Q: The target is a bacterial asymmetrical bis(5'-nucleosyl)-tetraphosphatase: MNLKPISKPNPKPITPRKAHTPLIRVKQKSVGAVIFNANNDVLIMYSARNKYWEFPKGKVEAGERELDTLKREMFEETGIKRFRLQPNFREFLYYTFRVGNQLIQKVVVYYLFKTGSKVVVSNEHKDYKWVPIEDVPHYLKHVNQRDLLRRVKIFLQRNPL

The starting design is a 63-residue minibinder: EDEDENEDGNSFSIFASSDGDVDANGKDFDPEEIEALKKLFKLALKEGFSPSEAFEIVTDYIQ

Modelled complex:
Amino acid sequence: MNLKPISKPNPKPITPRKAHTPLIRVKQKSVGAVIFNANNDVLIMYSARNKYWEFPKGKVEAGERELDTLKREMFEETGIKRFRLQPNFREFLYYTFRVGNQLIQKVVVYYLFKTGSKVVVSNEHKDYKWVPIEDVPHYLKHVNQRDLLRRVKIFLQRNPL
Amino acid sequence: EDEDENEDGNSFSIFASSDGDVDANGKDFDPEEIEALKKLFKLALKEGFSPSEAFEIVTDYIQ
Repeated sequence: MNLKPISKPNPKPITPRKAHTPLIRVKQKSVGAVIFNANNDVLIMYSARNKYWEFPKGKVEAGERELDTLKREMFEETGIKRFRLQPNFREFLYYTFRVGNQLIQKVVVYYLFKTGSKVVVSNEHKDYKWVPIEDVPHYLKHVNQRDLLRRVKIFLQRNPL
Repeated sequence: EDEDENEDGNSFSIFASSDGDVDANGKDFDPEEIEALKKLFKLALKEGFSPSEAFEIVTDYIQ
């Protein structure tokens, strides 16, 4: 087993921004997708819990591979069973958020696919929309989600749907 | 159930692609700070840390 030291020296000094009280770290992994229909509109969903528009995603369960999670979560969230995955799109979003004394270190692995399936809204979402890609940023609350869309646009320039 | 407690863009975030492209964002960070944290993440990758380990190094740095 090759374990890399976390405290490995860096020859260039990097000044910490500020000191914080230590938190308990918890790691979470989710799988999500940017989904296109036959008209090349993008699926966004209104989260009942978070109360904003987002791309569908869900947590990896014990023993699941990423694609197992993708298939399960897309069916649970959107009713979509059949889709054509873009094989070279796999993007990682890392971020943190706090819950009490826990620092949640989250990664979301985003896939890209096209589907001809109809959407069936789950209880987790109040609504859905198919939106032209140019209009999607108007619905997105977070900068990292608008950044995901920018990365999708760049990918599609080289890999048309 | 997927709970995502994103407070109005306060979280520091990094996108990383399989081809090595990296973007960083954070509401409470100015552009120079963002670039420094992005460089730290990239340096950790160059030193052989996994992306998850690299992100942990960056979050330890700002914690």

How does it sit?

A: All structures and binding changes here are computed predictions, not observations. The binder's first strand pairs with a target strand, I14 with target Y94 and A16 with target F92. Binder F15 nestles among target L93, N144, D147 and R151, while F55, on the third helix, covers target Y94 to T96. Acidic binder residues meet target lysines and arginines around the edges.

Q: Would E to P at position 1, with P to R at 51, help or hurt the interaction?

A: Hurt, the prediction says. Position 1 only grazes the target either way. In the third helix, P51 rests on target Y94, whereas R51 reaches target F92 and the backbone of R90, bringing like charges together. That may cost something, but the pose shifts and neither mutation is isolated.

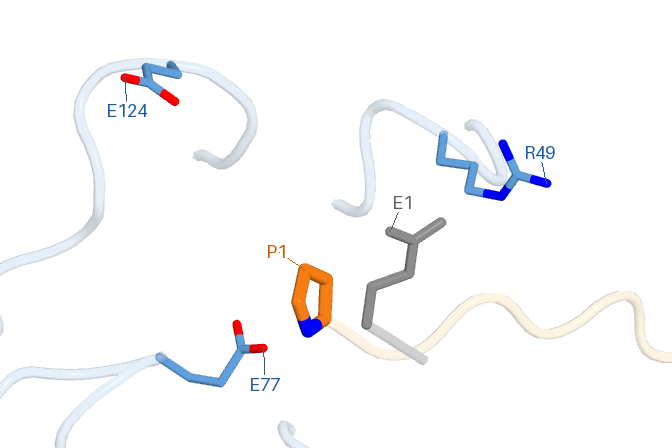
E1P near target R49, E77 and E124, with the old side chain gray, the new one orange and target residues blue. Throughout, dashed lines are the polar contacts of just the one model drawn; some don't hold up in repeat predictions, and the text doesn't count them.

Q: Do S to D at 13 and A to K at 16 weaken or strengthen binding?

A: They greatly weaken predicted binding, leaving no reliable pose. Both lie on the pairing strand, where S13 touches target Y95 and A16 bonds to target F92. Charges may be hard to accommodate so close to the target.

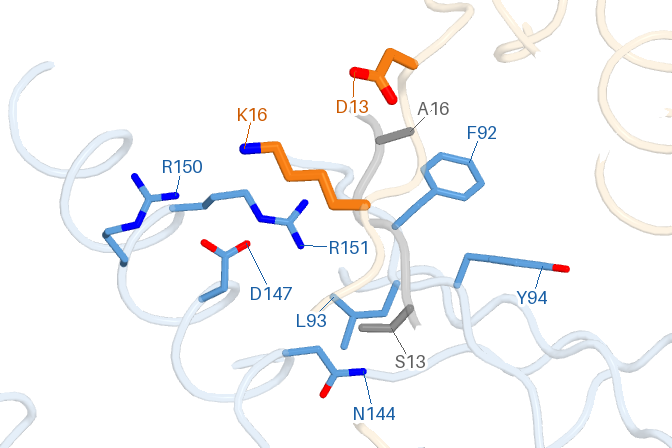
S13D and A16K with target F92, L93, Y94 and N144.

Q: Against the parent sequence, does binding improve with D to Q at 2, F to E at 29 and P to N at 51?

A: No, predicted binding declines sharply, and the placement becomes uncertain. The candidate gives up D2's salt bridges to target K57 and K106, along with the rings that touch target R17 and Y94. Any of these could matter.

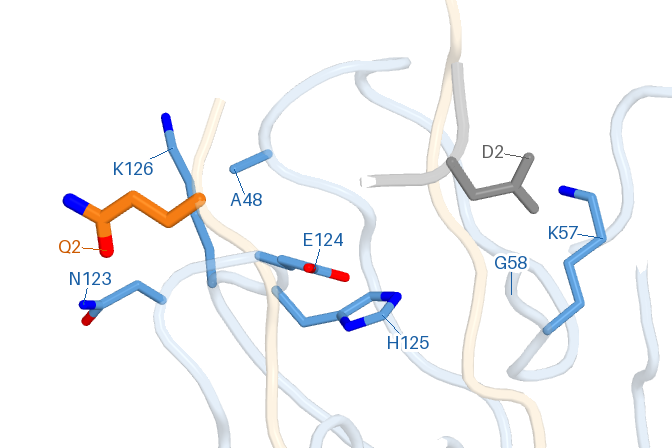
D2Q overlaid on the parent's pose, near target K57 and G58.

Q: Is F to V at 55 deleterious?

A: Yes, severely so in the model. Phenylalanine spans target Y94, Y95 and T96; valine reaches only Y94, and the pose shifts. This patch seems to need a broad side chain.

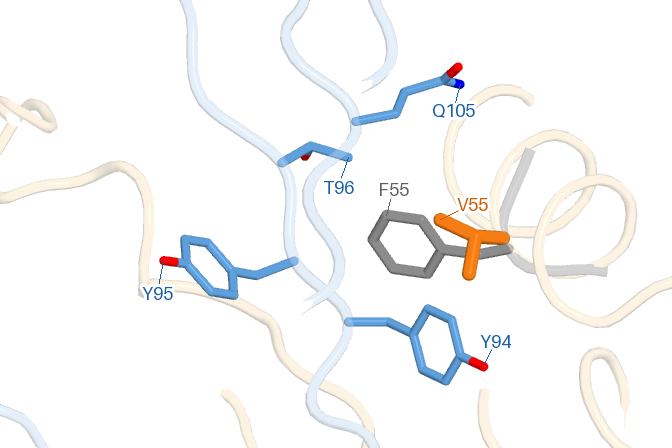
F55V against target Y94, Y95 and T96.

Q: How is binding affected by N to D at 6, E to H at 33 and I to L at 57?

A: Hardly at all, as computed, so the parent sequence stays. In the first helix, N6 skims target Y52 and H142, while D6 leans on target F97. The other two positions make no lasting target contact before or after.

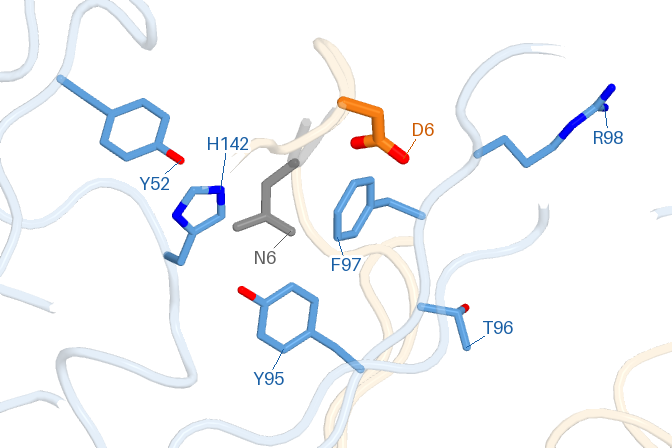
N6D near target Y52, F97 and H142.

Q: Would D to N at 8, with D to P at 23, help or hurt?

A: They are predicted to hurt badly, and no dependable pose emerges. D8 has no regular partner, but D23, on the second strand, pairs with target R150 and R151. Proline removes that charge and may distort the strand, making it the likelier cause.

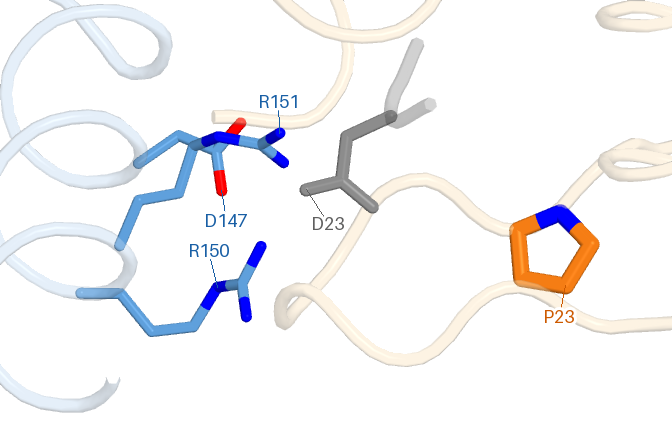
D23P overlaid on the parent's pose, beside target D147, R150 and R151.

Q: Do D to I at 21 and F to D at 55 weaken or strengthen binding?

A: Modelled binding weakens greatly. I21 loses aspartate's salt bridge and backbone bond to target R151. D55 hydrogen-bonds to target Y94 but no longer covers Y95 or T96. The binder shifts, and its I14 comes unpaired from the target strand.

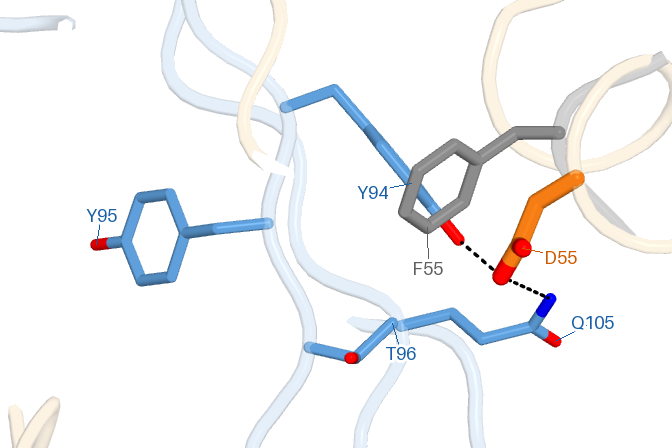
F55D against target Y94, Y95 and T96.

Q: Does binding improve with I to T at 14, N to L at 25 and E to D at 56?

A: No, it is expected to fall steeply, with no trustworthy pose. In the parent sequence, these residues pair with target Y94, touch target V143 and form a salt bridge with target K27, respectively. Their effects cannot be separated.

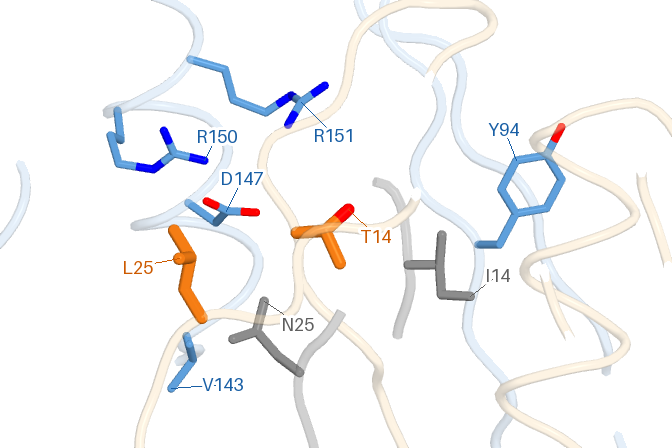
I14T and N25L overlaid on the parent's pose, near target Y94, V143 and D147.

Q: Is I to E at 14 deleterious?

A: Yes, the predicted loss is large, and the binder has no clear placement. Glutamate could make the same backbone bond to target Y94, so the side chain presumably matters. Isoleucine favors strands and packs against the binder's own Y61, a role poorly suited to a charge.

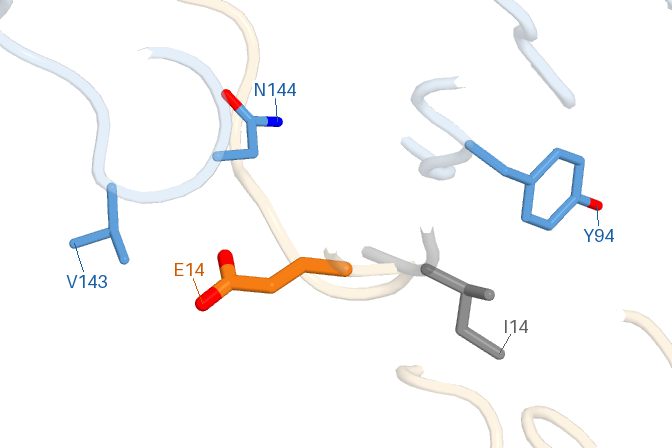
I14E with target Y94, V143 and N144.

Q: How is binding affected by F to L at 12, F to L at 15 and F to Y at 55?

A: Negatively, in the prediction. The strand pairing slips: binder L12 and I14 bond to target R98 and T96, and the bonds to target F92 and Y94 disappear. L15 leaves phenylalanine's pocket for target Y95, H142 and N144, while Y55 bonds to target Y94's backbone but loses T96. Perhaps the F15 ring helps hold the strands in register.

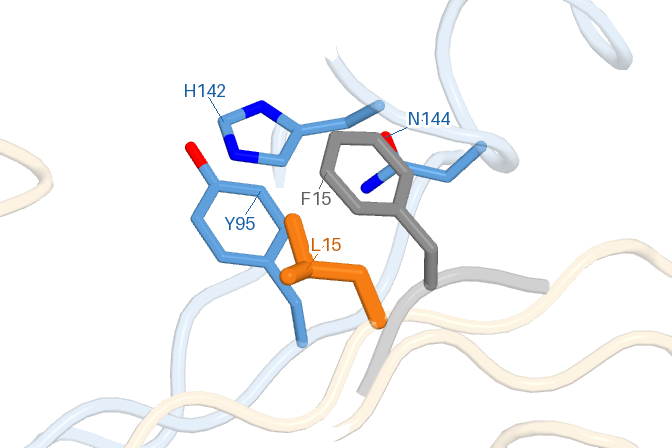
F15L near target Y95, H142 and N144, with the old binder overlaid on the new pose.

Q: Would D to W at 2, I to W at 14 and D to R at 23 help or hurt?

A: Hurt considerably, by the model, which finds no convincing pose. Two aspartates that pair with basic target residues are gone, and R23 would face target R150 and R151. Tryptophan may also crowd the pairing strand.

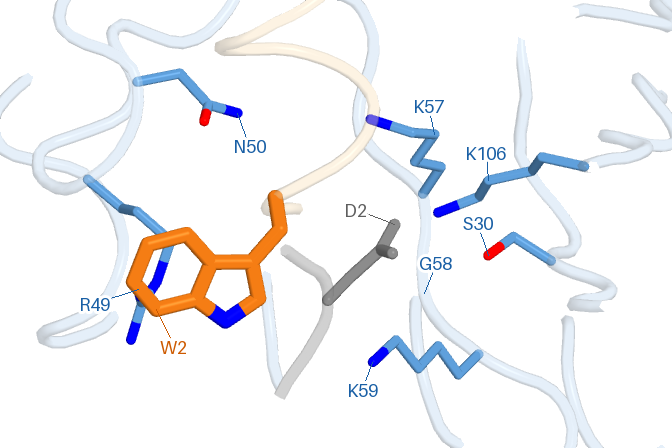
D2W overlaid on the parent's pose, near target S30, K57 and K106.

Q: Does I to Y at 14 weaken or strengthen binding?

A: It markedly weakens predicted binding, and the pose is again uncertain. Since both glutamate and tyrosine do this alone, the spot beside target Y94 seems to favor a compact, nonpolar side chain.

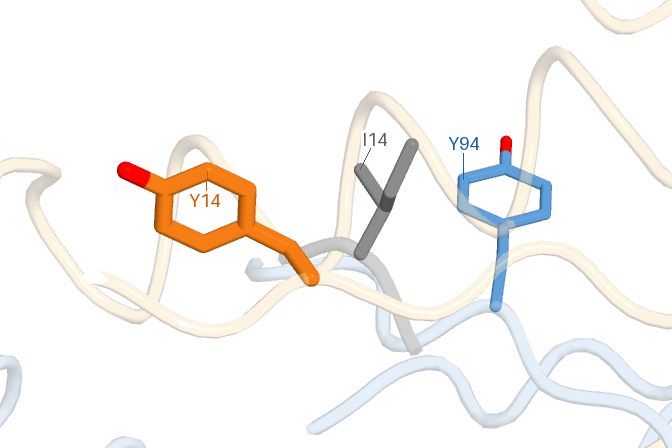
I14Y overlaid on the parent's pose, beside target Y94.

Q: Does binding improve with S to Q at 18?

A: Yes, predicted binding improves, and this becomes the parent sequence. Just beyond the first strand, serine only brushes target R90. Glutamine lies against it, pairs with its backbone and hydrogen-bonds to the backbone of target N88. The longer polar side chain plausibly secures an extension of the pairing.

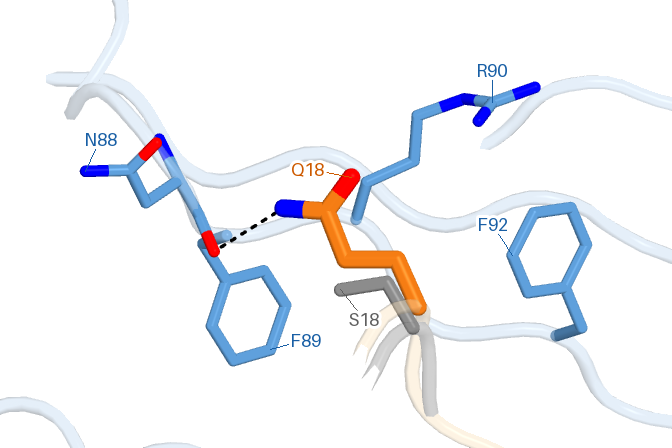
Binder mutation S18Q with target N88, F89 and R90.

Q: Is the combination of I to R at 14, L to M at 37 and G to S at 48 deleterious?

A: Yes, strongly so in the model, with no credible pose. L37 and G48 have no steady target partners, whereas I14 both pairs with and rests on target Y94. Arginine is the natural suspect, though the others could disturb the fold.

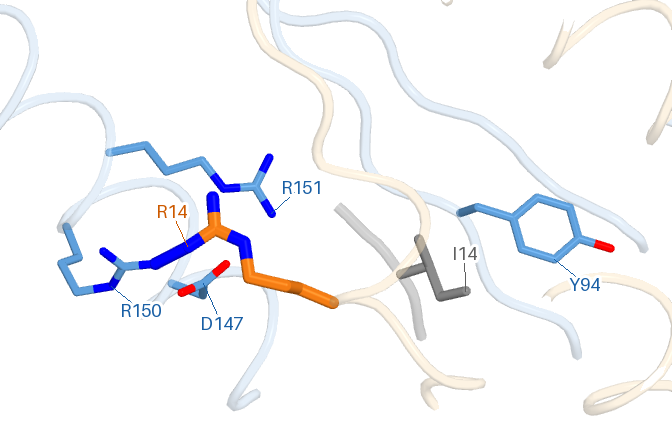
I14R with target Y94, D147, R150 and R151.

Q: How is binding affected by T to V at 59?

A: It isn't, really, as predicted, and the mutation is not kept. In the current parent, this third-helix threonine only grazes target R25 and T96. Valine meets target Y94, but binder P51 leaves that residue as the pose shifts, so gains and losses may cancel.

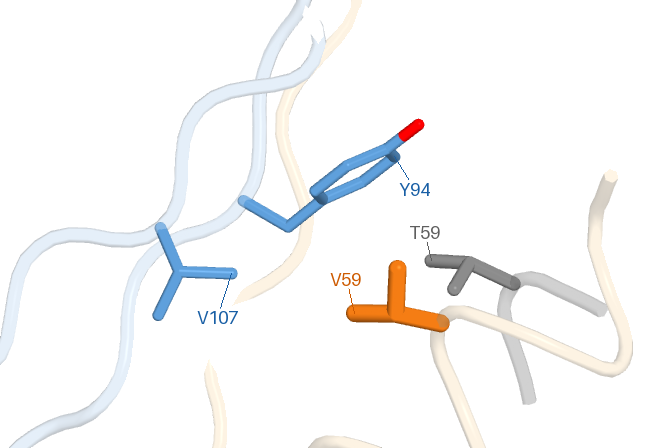
T59V near target Y94 and V107, with the old binder overlaid on the new pose.

Q: Would N to S at 10, with A to L at 16, help or hurt?

A: Help, according to the model, and both carry forward. Position 10 has no lasting target contact either way, and L16 keeps alanine's backbone bond to target F92. Binder E56 regains a salt bridge to target K27 in the shifted pose. Leucine may suit the aromatic surroundings, but the contacts don't clearly explain the gain.

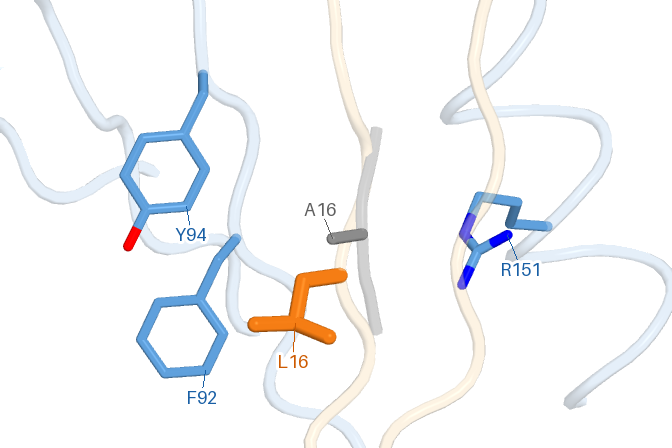
A16L with target F92, Y94 and R151.

Q: Do E to F at 3, S to T at 13 and F to R at 29 weaken or strengthen binding?

A: They strengthen predicted binding, and all three join the parent sequence. Where E3 and S13 make only glancing contact, F3 lies on hydrophobic target F97 and V99, and T13 touches target L93 and hydrogen-bonds to N144. Position 29 has no steady partner on either side of this mutation. Binder D4 gains target K141 and H142, while D2 loses its hold on target K57 and K106. The credit cannot be divided.

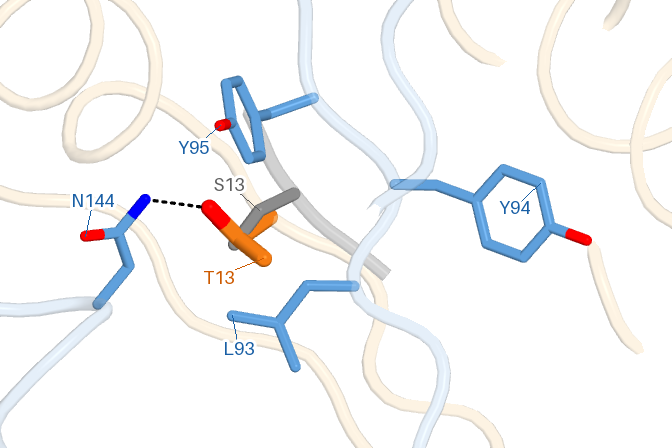
S13T with target L93, Y94, Y95 and N144.

Q: Does binding improve with S to P at 11?

A: No, computed binding drops sharply. S11, in the first helix, has no regular target contact. P11 makes backbone bonds to target F92 and R151, but in a different pose altogether. Proline's rigidity may disrupt the approach to the pairing strand.

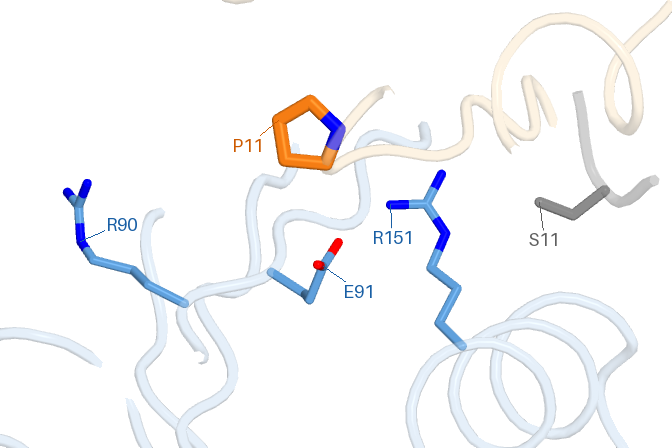
S11P near target R90, E91 and R151, with the old binder overlaid on the new pose.

Q: Which design comes out best?

A: The one with F3, S10, T13, L16, Q18 and R29. It has a confidently modelled interface and is predicted to bind far better than the start: EDFDENEDGSSFTIFLSQDGDVDANGKDRDPEEIEALKKLFKLALKEGFSPSEAFEIVTDYIQ

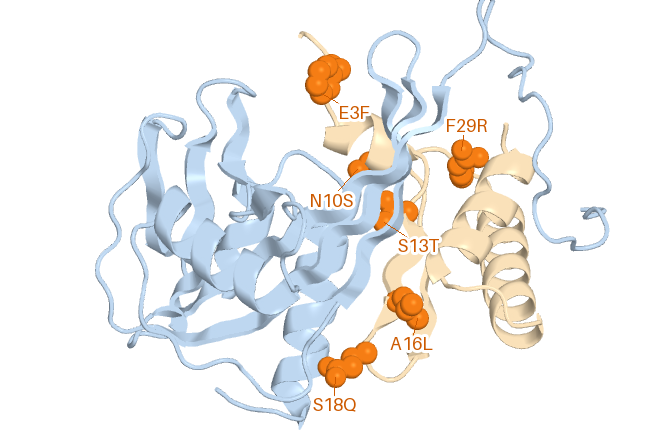
The final complex, with the target pale blue, the binder pale orange and side chains that differ from the start as orange spheres.

Q: What does this target want from a binder?

A: The predictions favor a strand paired along target R90 to Y94, with isoleucine at binder position 14 and glutamine at 18. They favor phenylalanine at 55 over target Y94 to T96, and aspartates at 21 and 23 facing target R150 and R151. With evidence only from combined mutations, they also favor keeping F15 in its pocket, a small polar threonine at 13 by target N144, leucine at 16 against target F92 and Y94, and a ring at 3 on target F97 and V99.

They argue against charged or aromatic replacements at 14, a smaller side chain at 55 and proline at 11, and less directly against charges at 13 and 16 or losing the aspartates that meet the target's arginines.